# Binder swaps against a DUF305 domain-containing protein

The target was a DUF305 domain-containing protein from Pseudomonadota.

Target sequence: MGGMKGMEGKPGMGGMPGMGDMQHMPMMQPTAANPFPPAEMHMHMAMMHATGADANETYVRKMIEHHRGAIAMSRLVVARSKDTRVLRLANQDIAAQTRDIVGLQAWLSQHGKTAQ

Starting minibinder sequence: MKLLKRLIKALKKALKEIKDPDSDVPEVEKEFYAIMLKAIDQTPYEPSSVKFKKLLIELVLEANSSLEGDSREELAKVIEKVIEKLEKFEKEQ

Backbone model:
Amino acid sequence: MGGMKGMEGKPGMGGMPGMGDMQHMPMMQPTAANPFPPAEMHMHMAMMHATGADANETYVRKMIEHHRGAIAMSRLVVARSKDTRVLRLANQDIAAQTRDIVGLQAWLSQHGKTAQ
Amino acid sequence: MKLLKRLIKALKKALKEIKDPDSDVPEVEKEFYAIMLKAIDQTPYEPSSVKFKKLLIELVLEANSSLEGDSREELAKVIEKVIEKLEKFEKEQ
């Protein structure tokens, strides 16, 4: 990205950079070897938007979204892998991260907060 | 609880399948995890059901720690143990 004014224009959009869609960048396109980028991007965006009234609540809400993203990536591997050891690692992570989400949601409930 | 009854029924089917010597052990293991994780997803995160959700999670973690290699006998024992614990939970409701 150049960073110079006026050089971000895209042809066909009035000469100005449109709203960039990071989902179309080459590094964001899933491949057989790397199916994860859409889930990674979704996780980071969900984490960015997960906020609360103070740092404690914000941390809890962000960690719930982080764990959801990790689970999403593990599900991608479960759907694609025939390697028993990788499948066990992924299934373990799904269960363990779900347990951690239960604990994080419990903290929200115990402090009178809405669920994430 | 209707979800618990359906879960036990599905696990008993998987147990019957793994005891068949012609079954594909890794595929039955994959099915076992799919059954358990689906039940976890279908169990609401609410005071009335969270105890059950936690039990399901711990059962998956225990099963995972018990499995090594592709042993038919070990997978059958794991599925039997999960069914036993779920039936005990059902009786205590």

Every structure and binding outcome described here was computed rather than measured.

## 1. E29D + E68Y

Swapping E29D + E68Y into the starting binder greatly reduced predicted binding. D29, on the binder's second helix, kept the salt bridge to target R88, and loop residue 68 only grazed that arginine before and after. Binder N64 traded its hydrogen bond to the target's R88 backbone for one to Q92, while binder L67 settled against R88. These shifts did not clearly explain so large a drop. The start remained the working design.

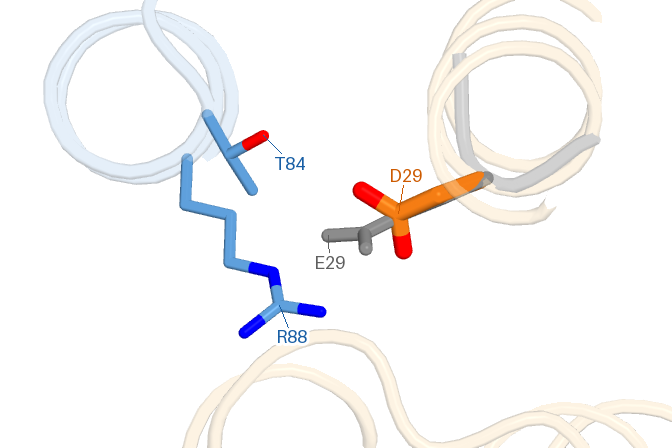
E29D near target T84 and R88, with the old side chain in gray, the new one in orange and target residues in blue. Here and below, any dashes link polar atoms that lie close in one sampled model; only those that persist from model to model count as bonds in the text.

## 2. Y33F

Y33F improved predicted binding and became part of the working design. Either ring, projecting from the second helix, packed on target N91, and binder N64 shifted its packing from target Q92 to R88. Phenylalanine may have suited the site because it kept the aromatic surface without a hydroxyl that would be costly to bury.

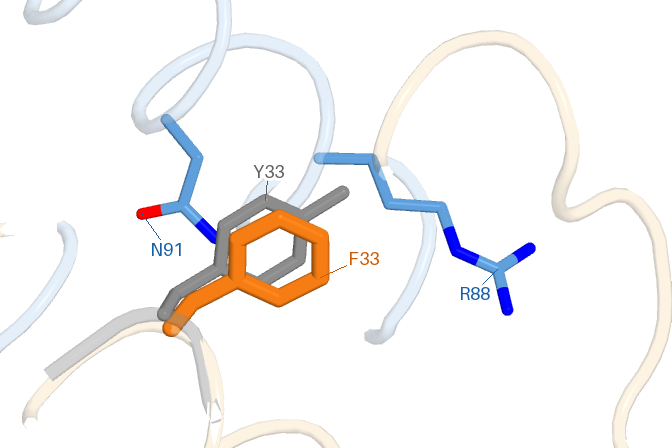
Y33F with target R88 and N91.

## 3. D41A

Predicted affinity was essentially unchanged by D41A. The aspartate, on the second helix, had formed a salt bridge with target R75, which alanine hardly reached. Binder L37 gained contact with target N91. The charge pair therefore seemed dispensable, as solvent-exposed ones often are. The working design kept D41.

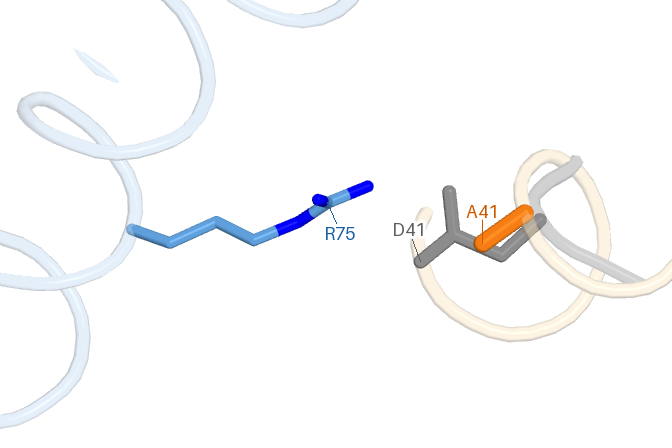
D41A with target R75.

## 4. L37K + Y45E

The L37K + Y45E mutant had far lower predicted affinity and was dropped. Binder L37, on the second helix, had packed on target I94, and loop residue Y45 had covered target I101, V102 and Q105. The mutant could not be placed reliably on the target, so its contacts were unknown. Putting charges against two largely hydrophobic patches was a plausible cause, though the swaps' effects could not be separated.

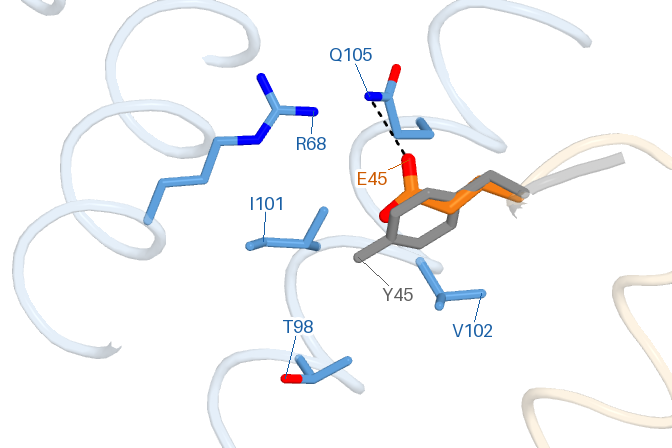
Y45E with target R68, T98, I101, V102 and Q105.

## 5. Y45V + K54L

With Y45V + K54L, predicted binding improved, and both swaps entered the working design. The smaller V45 gave up target I101 and Q105 but held on to V102. On the third helix, L54 packed on the same valine, as the lysine had. Binder I57 also gained target A95, and binder L61 gained Q92. Surrounding V102 with uncharged, aliphatic side chains probably suited it, but neither swap was tested alone.

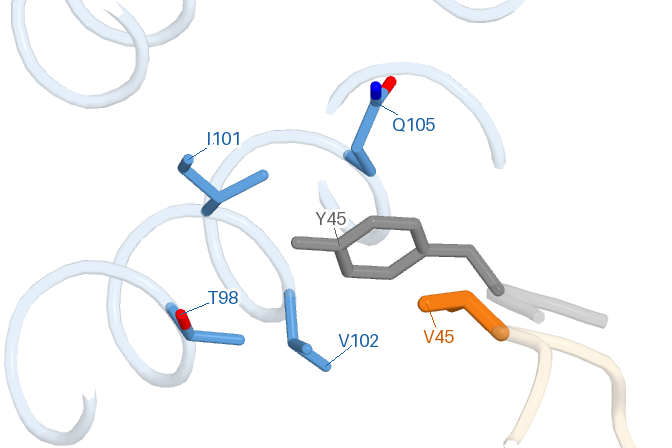
Y45V with target T98, I101, V102 and Q105.

## 6. L37F

L37F raised predicted affinity and was carried forward. Leucine had packed only on target I94, whereas the broader ring spanned N91, I94 and A95, apparently covering more of the helix face while staying nonpolar. Binder K30 came to rest on target L87, and binder N64 gained a hydrogen bond to target N91, although binder L61 lost target Q92.

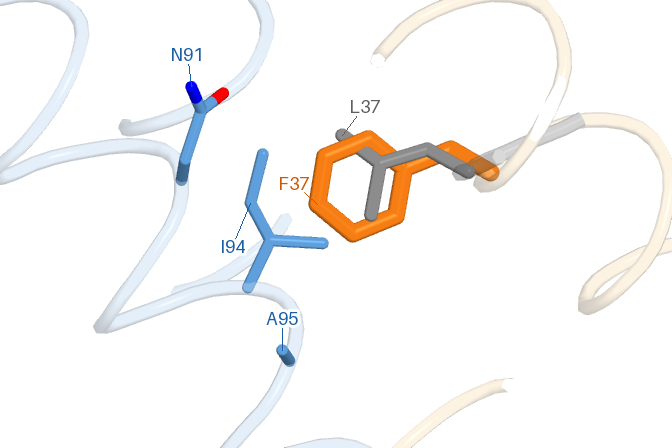
L37F with target N91, I94 and A95.

## 7. V50L + L67D

Predicted binding was reduced in the V50L + L67D mutant, which was set aside. Position 50, on the third helix, only brushed target V102 with either side chain. Loop residue L67 had grazed target R88, but aspartate found no stable partner despite its complementary charge. Binder K30 gained a hydrogen bond to the target's S81 backbone. The likelier explanation lay in indirect losses: binder E29 lost its salt bridge to R88, and binder V45 and L54 both left V102.

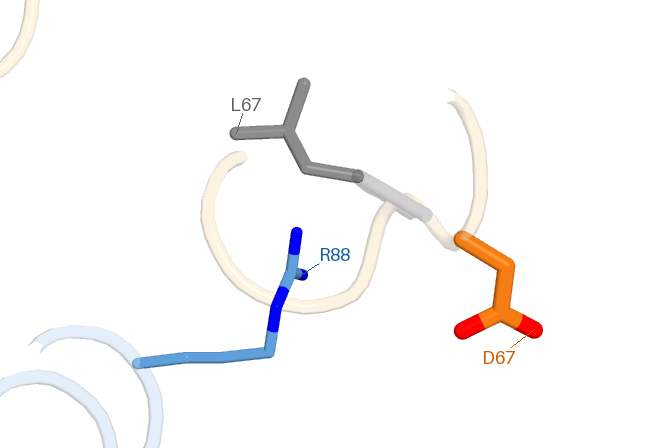
L67D with target R88.

## 8. K30E + L67W

K30E + L67W lowered predicted affinity sharply, and neither swap was kept. On the second helix, E30 still packed on target L87. W67 packed on target R88 and hydrogen-bonded to it through the binder backbone, far more engagement than leucine had managed. However, binder N64 lost its hydrogen bond to target N91. The charge reversal or the bulky indole may have been unfavorable, but the contacts did not account for the size of the effect.

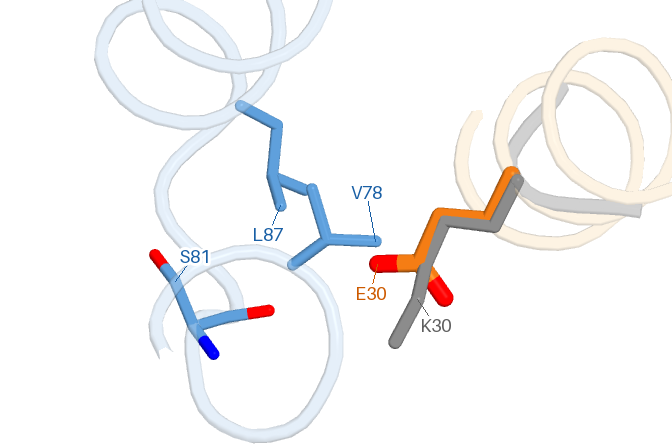
K30E with target V78, S81 and L87.

## 9. D41Y + L54Y

For D41Y + L54Y, predicted affinity was lower, so the working design stayed as it was. Y41 gave up the salt bridge to target R75 and made no lasting contact. Y54 kept target V102 and reached R99, while binder I57 lost target A95. Since D41A had removed the same salt bridge without penalty, the added bulk at one or both positions was the more likely problem.

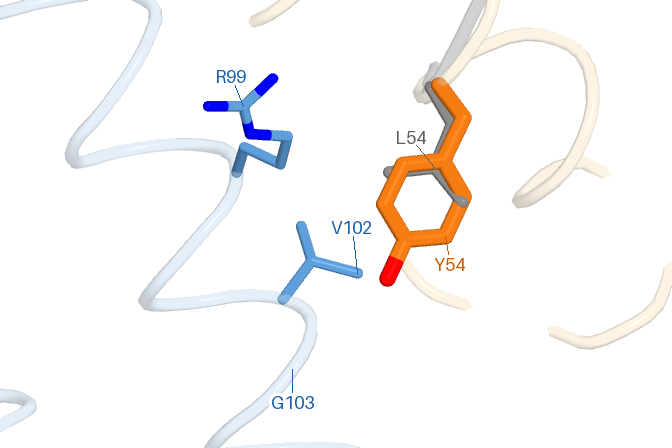
L54Y with target R99, V102 and G103.

## 10. E58W + G69Y

The pair E58W + G69Y reduced predicted binding and was discarded. E58, on the third helix, had formed a salt bridge with target R99, whereas tryptophan had no consistent partner. In the loop, the G69 backbone had hydrogen-bonded to target R88, but Y69 packed on target T84 instead. Binder N64 also lost its bond to target N91. The new packing apparently did not make up for the polar contacts, and the loop may have needed glycine's flexibility.

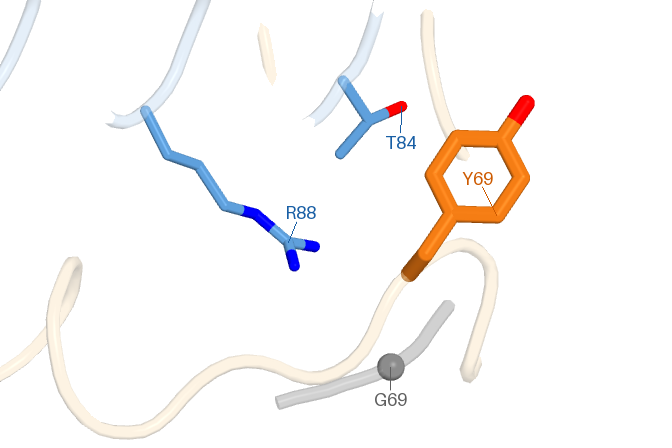
G69Y with target T84 and R88.

## 11. E29D

On its own, E29D left predicted binding about the same and was not adopted. The shorter acid still paired with target R88. Binder K30 gained hydrogen bonds to the target backbone at V78 and S81, and binder L67 packed on R88, with no net benefit. This pointed to E68Y as the likelier culprit in the first mutant, though the working design had changed since then.

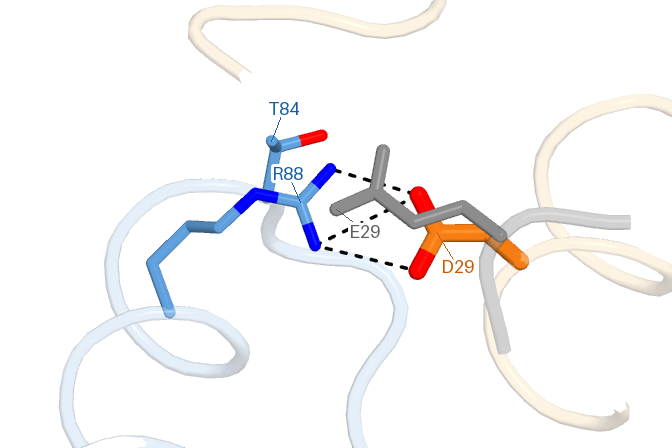
E29D with target T84 and R88.

## 12. E68D

E68D made little difference to predicted affinity, and E68 was retained. In the working design, the backbone of this loop residue hydrogen-bonded to target R88, while D68 made only marginal contact. That bond seemed to matter little, perhaps because other binder groups already held the arginine and the loop kept its negative charge.

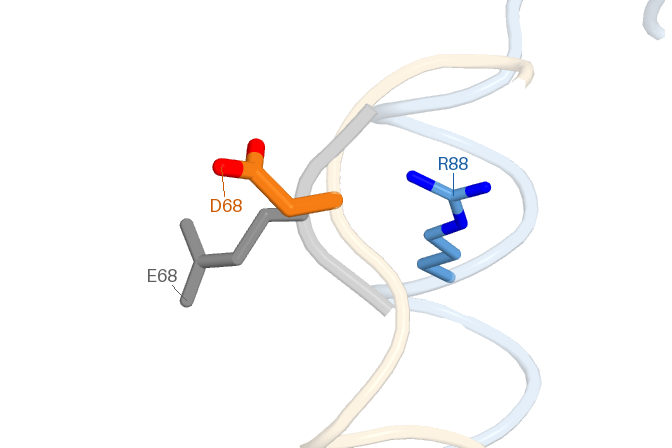
E68D with target R88.

## 13. F33Q

Predicted affinity fell with F33Q, so phenylalanine stayed. Glutamine still packed on target N91, but binder N64 lost its hydrogen bonds to both N91 and the target's R88 backbone, bonding to Q92 instead. Binder L61 and L67 gained packing on target Q92 and R88, respectively. Together with Y33F, this suggested that position 33 favored a fully nonpolar ring, even opposite a polar residue.

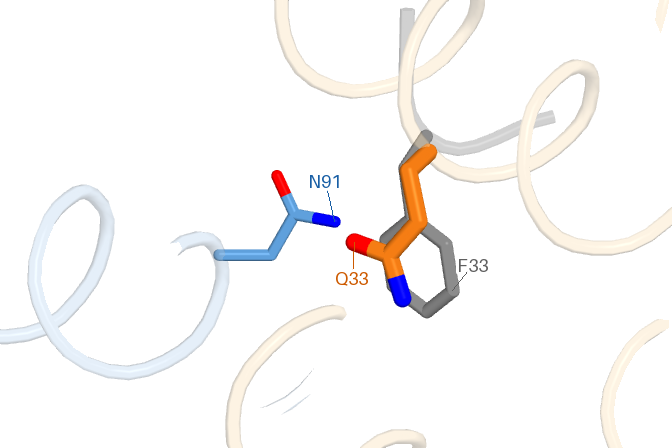
F33Q with target N91.

## 14. I57G

I57G caused a large reduction in predicted binding and was rejected. From the third helix, isoleucine had packed on target A95, T98 and R99, whereas glycine scarcely met A95. Binder E58 lost its salt bridge to R99, and binder L61 slid from target A96 toward Q92. Removing the side chain probably left a gap in the middle of the interface, and glycine may also have destabilized the helix.

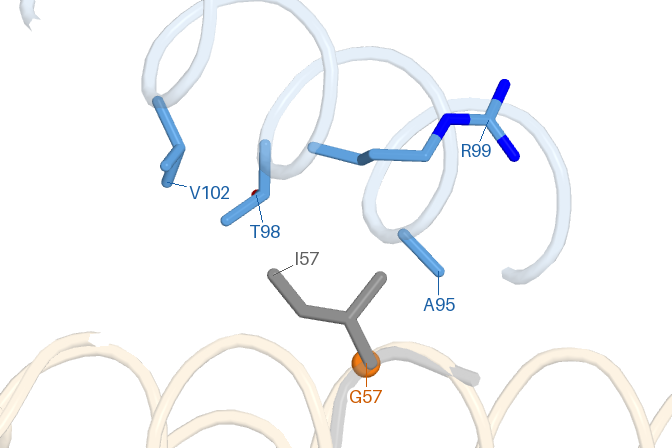
I57G with target A95, T98, R99 and V102.

## 15. E58A + L67K

The E58A + L67K mutant showed reduced predicted binding and was not kept. Alanine gave up the salt bridge to target R99 and made no stable contact. K67 placed a positive charge near target R88, where leucine had been neutral, and binder N64 lost its hydrogen bond to target N91. Both swaps plausibly worsened the charge match with the target's arginines, but their shares were unresolved.

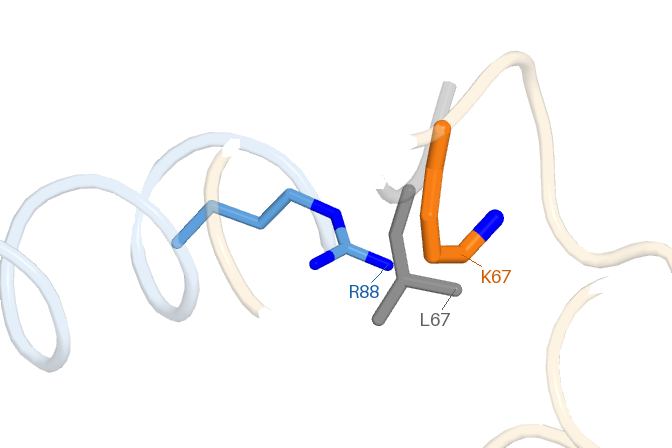
L67K with target R88.

## 16. D41I + L61F

Predicted affinity was much lower with D41I + L61F, leaving the working design unaltered. I41 packed on target R75 in place of the salt bridge. On the third helix, F61 added target Q92 and R99 to leucine's contacts with A95 and A96, but binder I57 lost A95. Given the tolerance for D41A, the ring may have crowded this flat alanine patch, although a penalty from isoleucine could not be excluded.

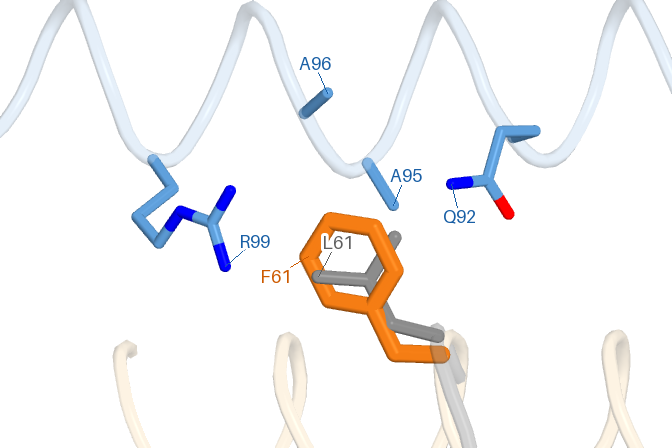
L61F with target Q92, A95, A96 and R99.

## The best design and what the target favored

The best design carried Y33F + L37F + Y45V + K54L. Its predicted binding was greatly improved over the start, and its interface was modelled with confidence.

Final sequence: MKLLKRLIKALKKALKEIKDPDSDVPEVEKEFFAIMFKAIDQTPVEPSSVKFKLLLIELVLEANSSLEGDSREELAKVIEKVIEKLEKFEKEQ

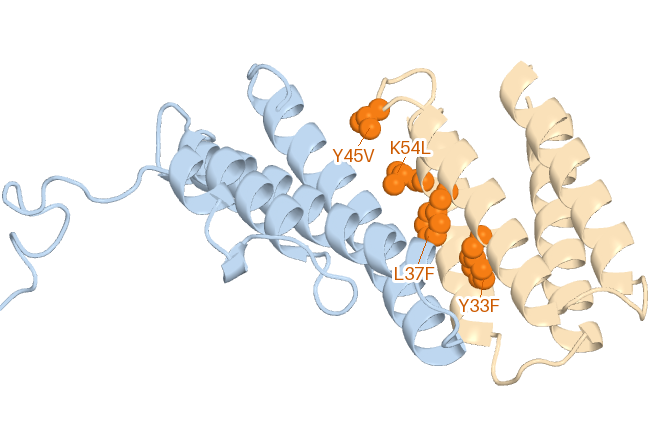
The whole final complex, with the target in pale blue, the binder in pale orange and side chains that differ from the start as orange spheres.

The predictions favored nonpolar cover along the target helix from N91 to V102. Single swaps supported phenylalanine at binder position 33 against target N91, phenylalanine at 37 across N91, I94 and A95, and isoleucine at 57 against A95, T98 and R99. Paired swaps suggested aliphatic residues at binder 45 and 54 around target V102, and leucine at 61 over target A95 and A96.

Around this core, they favored acids facing the target's arginines: binder E29 (or aspartate) and D70 at R88, and probably binder E58 at R99. Binder N64 and the G69 backbone supplied hydrogen bonds, and N64's bond to target N91 was lost in several mutants with lower predicted affinity. The D41 salt bridge to target R75 appeared optional.

The changes to avoid were glutamine at binder 33 and glycine at 57. Less certainly, the predictions disfavored charges at 37 and 45, a positive charge beside target R88, and bulky aromatics at 54, 61 or in the 67–69 loop, where extra contacts did not bring higher predicted affinity.